The target is an HU family DNA-binding protein from Bacillales.

Target sequence: MNTVALAKKVQAELEELVNTKLTTDKARAIVDTIFNTIGDTIATNEKVSITRFGDFAKSERVARKGCNPQTGEEMMIPAFYVAKFKAAKALKEKIK

Starting binder sequence: SRRERNVRLLRRLIERFRENAKREGDKRSYLRAALAALRRIFPPASGEEARELLERFERYINS

Predicted starting complex, target first:
Amino acid sequence: MNTVALAKKVQAELEELVNTKLTTDKARAIVDTIFNTIGDTIATNEKVSITRFGDFAKSERVARKGCNPQTGEEMMIPAFYVAKFKAAKALKEKIK
Amino acid sequence: SRRERNVRLLRRLIERFRENAKREGDKRSYLRAALAALRRIFPPASGEEARELLERFERYINS
């Protein structure tokens, strides 16, 4: 499922809730705003929590020792950031 | 706290939807759909402050 396919599913649910037809573009814009807001928020080191779904966060992988695969010499692998998701209990129950 | 994070996210989303509505031909229809989406993400269990923000947003849409 891609973003357009997700937007069509969201469109159907929203049309039911508001009793009015929507365009797919409008539903897509709503979905994009939600995910872009989540991304921008975690980029500032602020966690986003979605009730009954899960938490989104930026997480740091600390610097650690590794080996240069070309030379075999010990080297430091620098710290870097990853996006992390932790599912809420309600979501875990839903998918079991 | 989790509730405080939820409220901050909701405020950001409302602000972005209001800003995006400036580029919509039918602002009210867009914002009503956005409000419906936000009520799904922030149900009554999200707390009183979230509920108050959503009620205020609804009043804005209907004004």

Every structure and every effect on binding described here is computed, not measured.

## Trial 1

Q: How does the binder fare with Leu9Ile + Arg16Lys + Ala36Met?

A: It scores far below the starting design, which remains the incumbent. No reliable complex emerges. Originally, binder Leu9 packs against target Val48, and binder Ala36 against target Leu17. Binder Arg16 hydrogen-bonds to target Thr37 and forms a salt bridge with target Asp40. Lysine keeps the charge but may not reproduce that network.

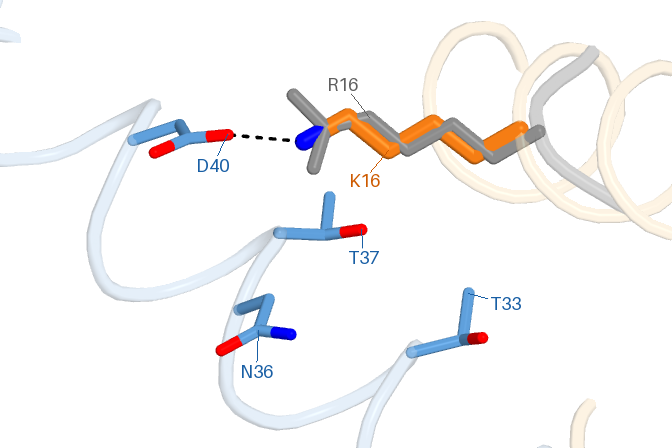
Arg16Lys near target Thr33, Thr37 and Asp40, with the old side chain gray, the new one orange and target residues blue. The close-ups each come from a single predicted structure, whose polar contacts are dashed; the text goes by what most predictions agree on, which may be fewer bonds.

## Trial 2

Q: What follows from Arg12His + Leu13Val in the first helix?

A: The pair underperforms badly in silico. Its placement on the target is uncertain. Histidine, mostly neutral, is unlikely to replace Arg12's salt bridge to target Glu46, and valine may be too short for Leu13's packing against target Thr33, Ile34 and Thr37.

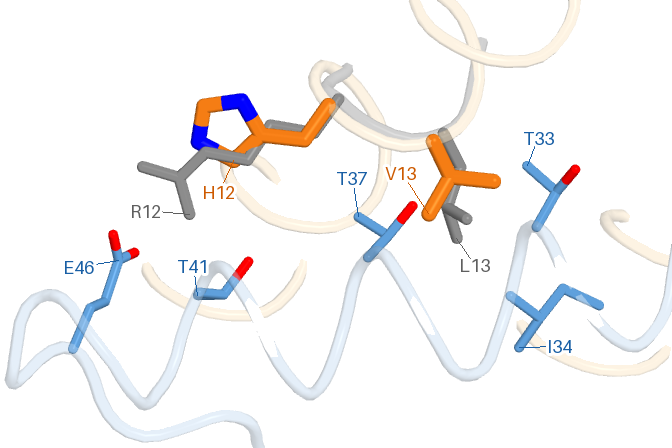
Leu13Val and Arg12His beside target Thr33, Ile34, Thr37 and Glu46.

## Trial 3

Q: What about Leu9His + Phe17Ile?

A: The calculation strongly disfavors them. It finds no dependable binding geometry. Histidine brings polarity to the contact with target Val48, while isoleucine removes the ring resting on target Ile30 and Thr33. Either could weaken the hydrophobic packing.

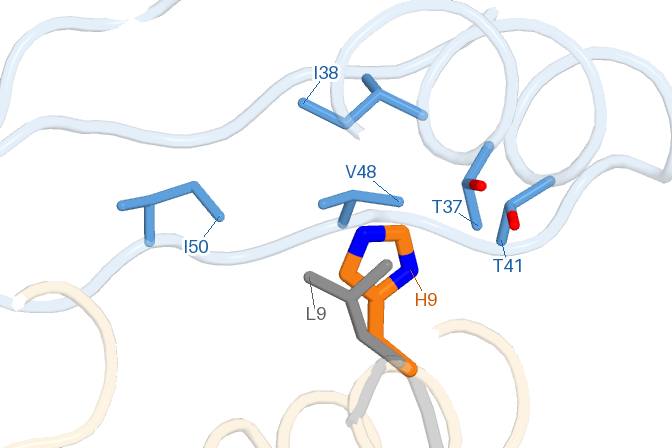
Leu9His, overlaid on the earlier pose, near target Val48 and Ile50.

## Trial 4

Q: How does Leu9Asp + Phe17Met + Ala33Phe compare?

A: It comes out far behind in the prediction. The complex is too uncertain to read. Aspartate would put a charge against target Val48, methionine trades a rigid ring for a flexible chain, and phenylalanine may crowd the spot where Ala33 meets target Leu22.

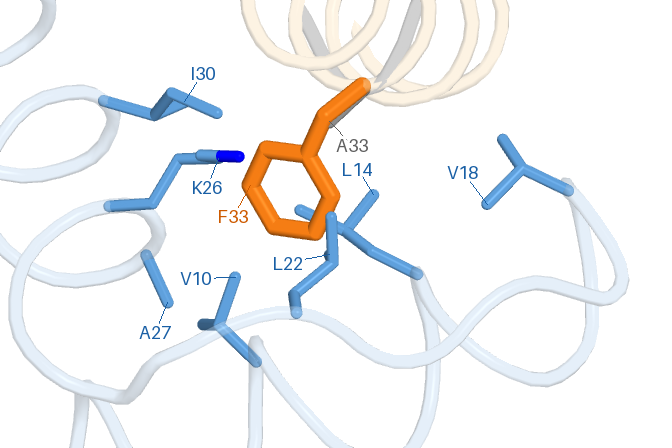
Ala33Phe, overlaid on the earlier pose, near target Val18, Leu22 and Ile30.

## Trial 5

Q: What does Ala33Pro + Ala34Asn + Arg40Glu do in the second helix?

A: It is computed to be highly unfavorable. No trustworthy pose results. Proline can disrupt a helix, asparagine puts a polar group against target Ile30, and glutamate could turn the salt bridge with target Glu13 into repulsion.

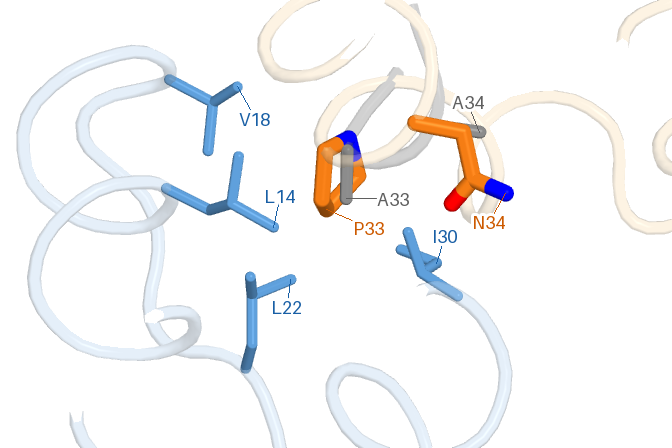
Ala33Pro and Ala34Asn, overlaid on the earlier pose, near target Leu22 and Ile30.

## Trial 6

Q: Where does Arg8Tyr + Arg16Asn + Phe17Thr land?

A: It scores far below the incumbent. The model cannot place it with confidence. The changes remove the charges that pair with target Glu46 and Asp40, along with the ring covering target Ile30, and their effects cannot be separated.

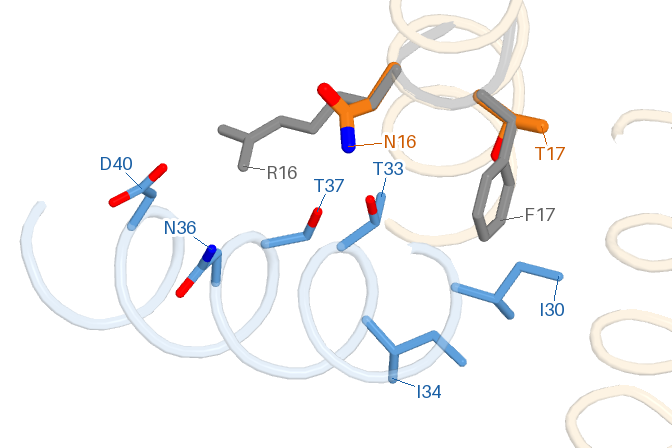
Arg16Asn and Phe17Thr, overlaid on the earlier pose, near target Ile30, Thr33 and Asp40.

## Trial 7

Q: What happens with Lys22Glu + Ser29Gly?

A: The pair outperforms the starting design in silico and becomes the incumbent. Binder position 22 makes no persistent contact before or after. Binder Ser29 hydrogen-bonds to target Lys26, whereas Gly29 only grazes target Leu22. Meanwhile, binder Asp26 gains a salt bridge with target Lys26. Removing the serine may free that lysine for a charged partner, though neither change is tested alone.

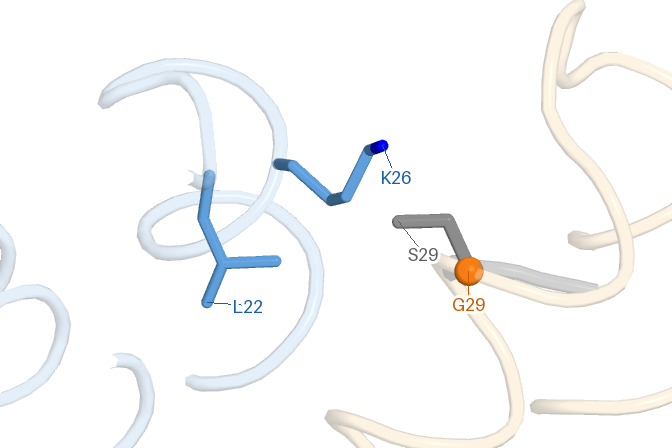
Ser29Gly beside target Leu22 and Lys26.

## Trial 8

Q: How does Asn6Tyr + Arg16Ala + Glu19Ala fare?

A: The prediction puts it far behind the new incumbent. No convincing pose is found. Binder Glu19 has no lasting contact to lose, but Asn6 hydrogen-bonds to target Thr51. Alanine at 16 cannot bridge to target Asp40, a plausible cost.

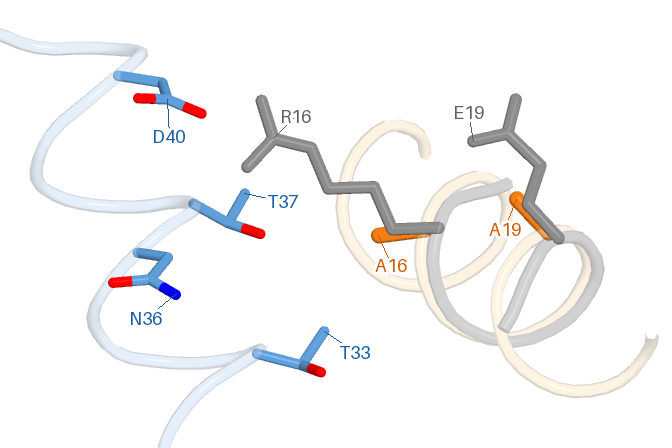
Arg16Ala and Glu19Ala, with target Thr33, Thr37 and Asp40.

## Trial 9

Q: What is the effect of Arg12Ala + Tyr30Phe?

A: It is computed to be strongly unfavorable. Binder Phe30 packs against target Lys26 and Ile30, as the tyrosine does. Binder Ala12, however, gives up the salt bridge to target Glu46 and only brushes target Thr37, which may explain the drop. Binder Leu13 also loses its packing on target Thr33.

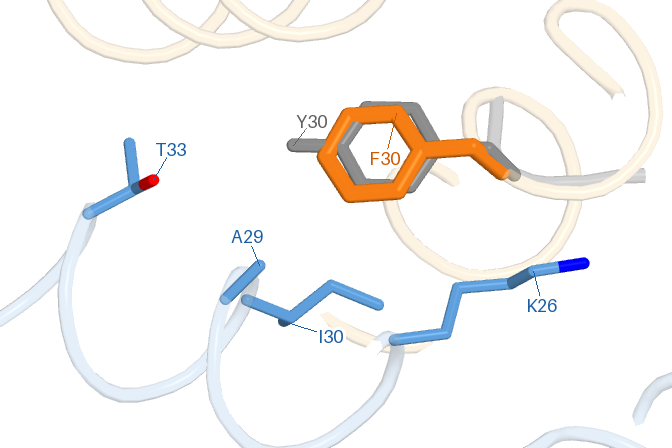
Tyr30Phe beside target Lys26, Ala29 and Ile30.

## Trial 10

Q: And Arg5Asp + Tyr30Phe?

A: This pair underperforms by a wide margin in silico. Binder Phe30 adds a contact with target Ala29, while binder Leu13 again leaves target Thr33. Despite their like charges, binder Arg5 packs along target Lys47, and it hydrogen-bonds to target Ser49. The shorter aspartate scarcely reaches either, suggesting that reach matters more here than opposite charge.

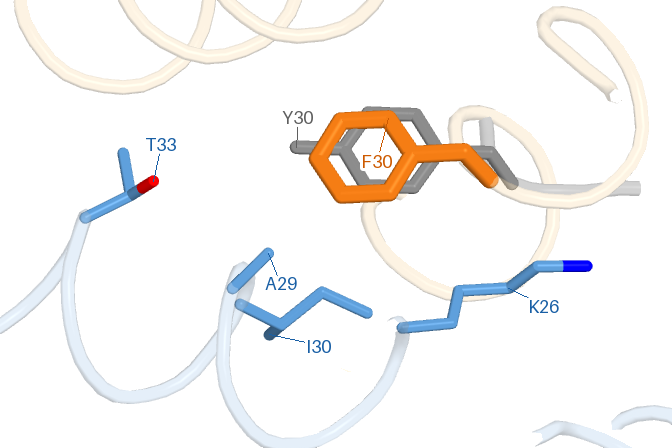
Tyr30Phe among target Lys26, Ala29, Ile30 and Thr33.

## Trial 11

Q: What comes of Asn6Ser + Ala37Val?

A: The calculation heavily disfavors it. Binder Ser6 loses the hydrogen bond to target Thr51. Binder Val37 keeps target Leu14 and adds Ile30, but binder Ala36 loses target Leu17 and binder Leu13 loses target Thr33. The branched valine may nudge the helices out of position.

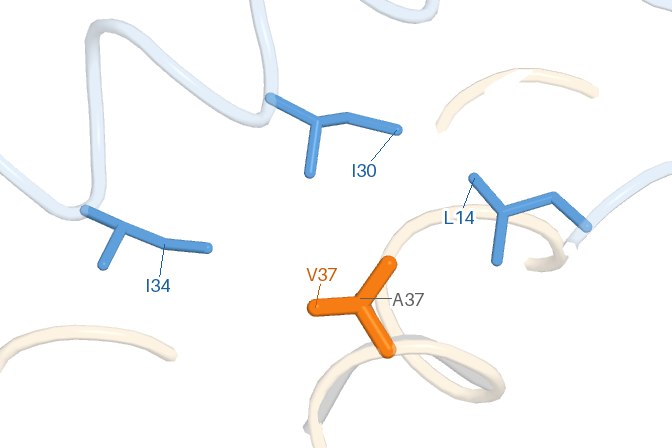
Ala37Val beside target Leu14, Ile30 and Ile34.

## Trial 12

Q: How does Asn6Tyr + Glu24Gln perform?

A: It scores far below the incumbent. Binder Tyr6 keeps the hydrogen bond to target Thr51 and packs against it and Ser49, while Gln24 drops a faint loop contact with target Lys26. Binder Arg8 gains packing on target Glu46, but binder Arg2 and Leu13 lose theirs on target Ser49 and Thr33, respectively. These mixed shifts do not explain so large a fall.

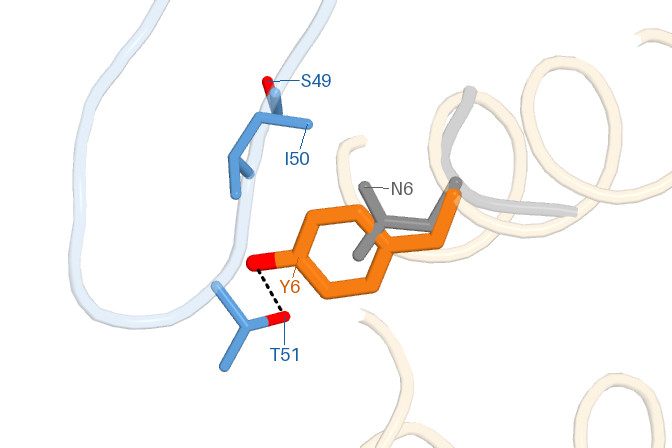
Asn6Tyr beside target Ser49, Ile50 and Thr51.

## Trial 13

Q: What happens with Asn20Glu + Tyr30Phe + Ala45Val?

A: It comes out ahead in the prediction and becomes the incumbent. Binder position 20 trades a hydrogen bond to target Thr33 for packing on target Ala29. Binder Phe30 also reaches that alanine, Phe17 gains target Ile34, and Val45 in the loop skims target Thr51. Broader nonpolar packing may be the benefit, but no single change can be credited. Binder Leu13 loses target Thr33 here too, so that loss alone seems not to explain the earlier drops.

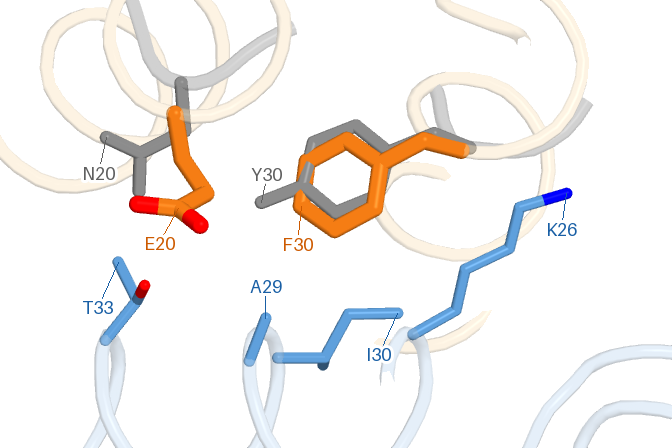
Tyr30Phe and Asn20Glu beside target Lys26, Ala29, Ile30 and Thr33.

## Trial 14

Q: Where does Arg8Gln + Phe17Gln + Asp26Ala land?

A: It is computed to be much less favorable than the incumbent. Its pose is unreliable. The changes remove the charges facing target Glu46 and Lys26, and put a polar amide where the ring covers target Ile30, Thr33 and Ile34.

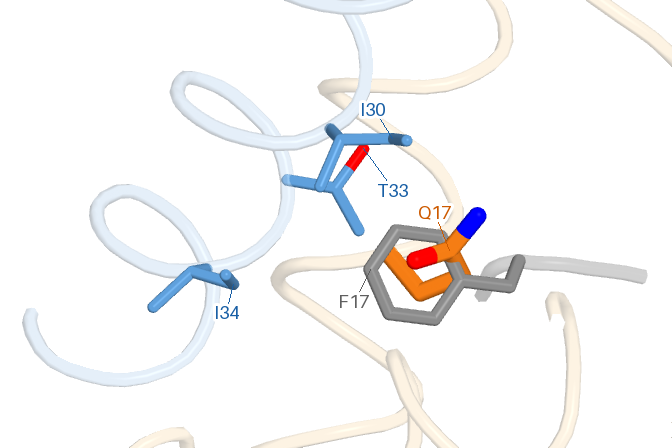
Phe17Gln, overlaid on the earlier pose, near target Ile30, Thr33 and Ile34.

## Trial 15

Q: What does Arg5Met + Ala33Lys do?

A: It underperforms severely in silico. No clear complex forms in the model. Methionine is long but cannot replace the arginine side chain's hydrogen bonding near target Ser49, and lysine brings bulk and charge beside target Leu22.

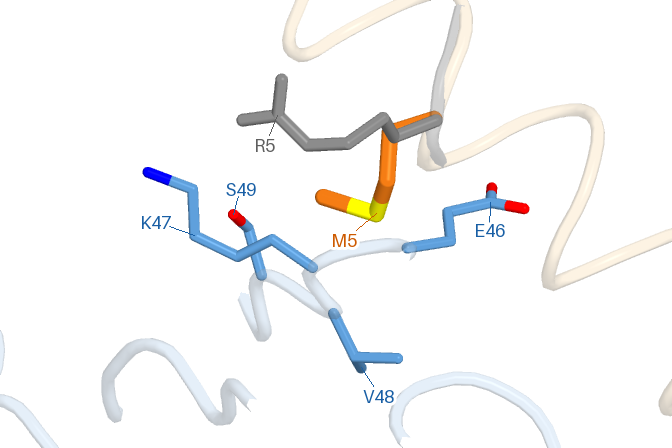
Arg5Met, overlaid on the earlier pose, near target Lys47, Val48 and Ser49.

## Trial 16

Q: How does Phe17Ser + Arg40Trp compare?

A: The calculation strongly disfavors it. Binder Ser17 loses target Ile30 and Ile34 and hardly meets Thr33. Binder Trp40 lies against target Glu13 without the salt bridge or the packing on target Leu17, and binder Arg16 stops packing on target Thr37. Both helices appear to lose grip.

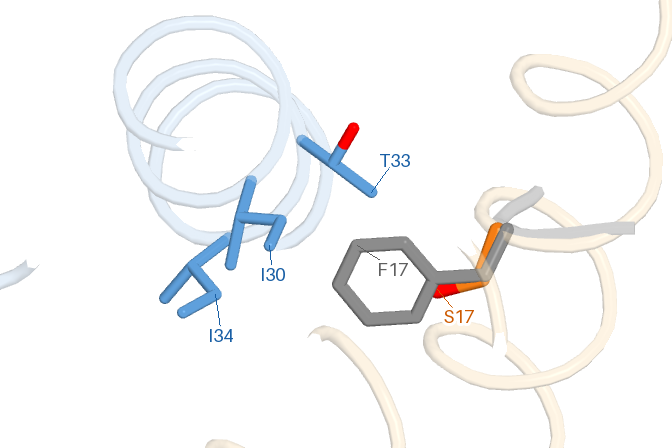
Phe17Ser beside target Ile30, Thr33 and Ile34.

## Trial 17

Q: What follows from Phe30Val + Arg40Ile?

A: The pair scores far below the incumbent. Binder Val30 keeps target Lys26 but loses Ala29 and Ile30. Binder Ile40 retains target Leu17 but cannot bridge to Glu13. Binder Phe17 and Glu20 also lose target Ile34 and Ala29, respectively, so the ring at 30 may support neighboring contacts.

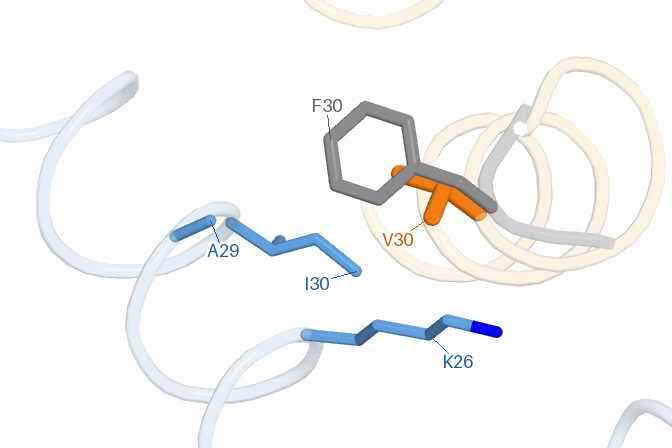
Phe30Val beside target Lys26, Ala29 and Ile30.

## The overall best design

The design from trial 13 carries Asn20Glu + Lys22Glu + Ser29Gly + Tyr30Phe + Ala45Val. It scores far above the starting design, with a confidently predicted interface.

Final binder sequence: SRRERNVRLLRRLIERFREEAEREGDKRGFLRAALAALRRIFPPVSGEEARELLERFERYINS

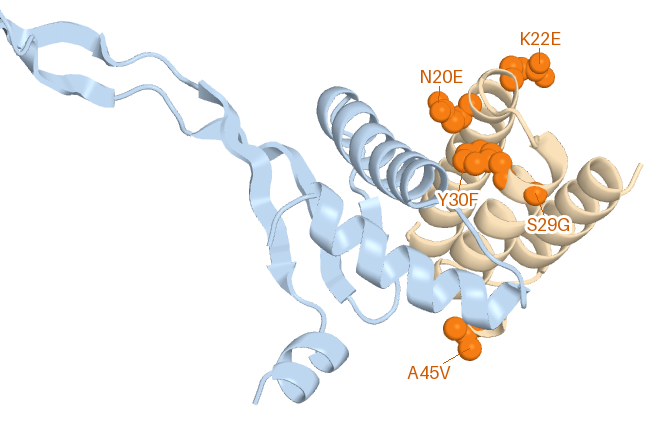
The final complex, with the target pale blue, the binder pale orange and side chains that differ from the start as orange spheres.

## What this target wants

Because changes always come in groups, these preferences are inferences. The predictions favor a hydrophobic center: binder Leu9 on target Val48, Leu13 on target Ile34 and Thr37, and aromatic rings at binder 17 and 30 around target Ile30. They favor small residues at binder 33, 34, 36 and 37, where the second helix lies close to the target.

Around that center, they favor complementary charges: binder Arg2 with target Asp55, Arg8 and Arg12 with target Glu46, Arg16 with target Asp40, Arg40 with target Glu13, and binder Asp26 with target Lys26. Binder Arg5 appears to need both length and hydrogen bonding to engage target Ser49.

The predictions argue against replacing these arginines, giving up the rings, making the center polar, or putting bulk or proline where the second helix meets the target.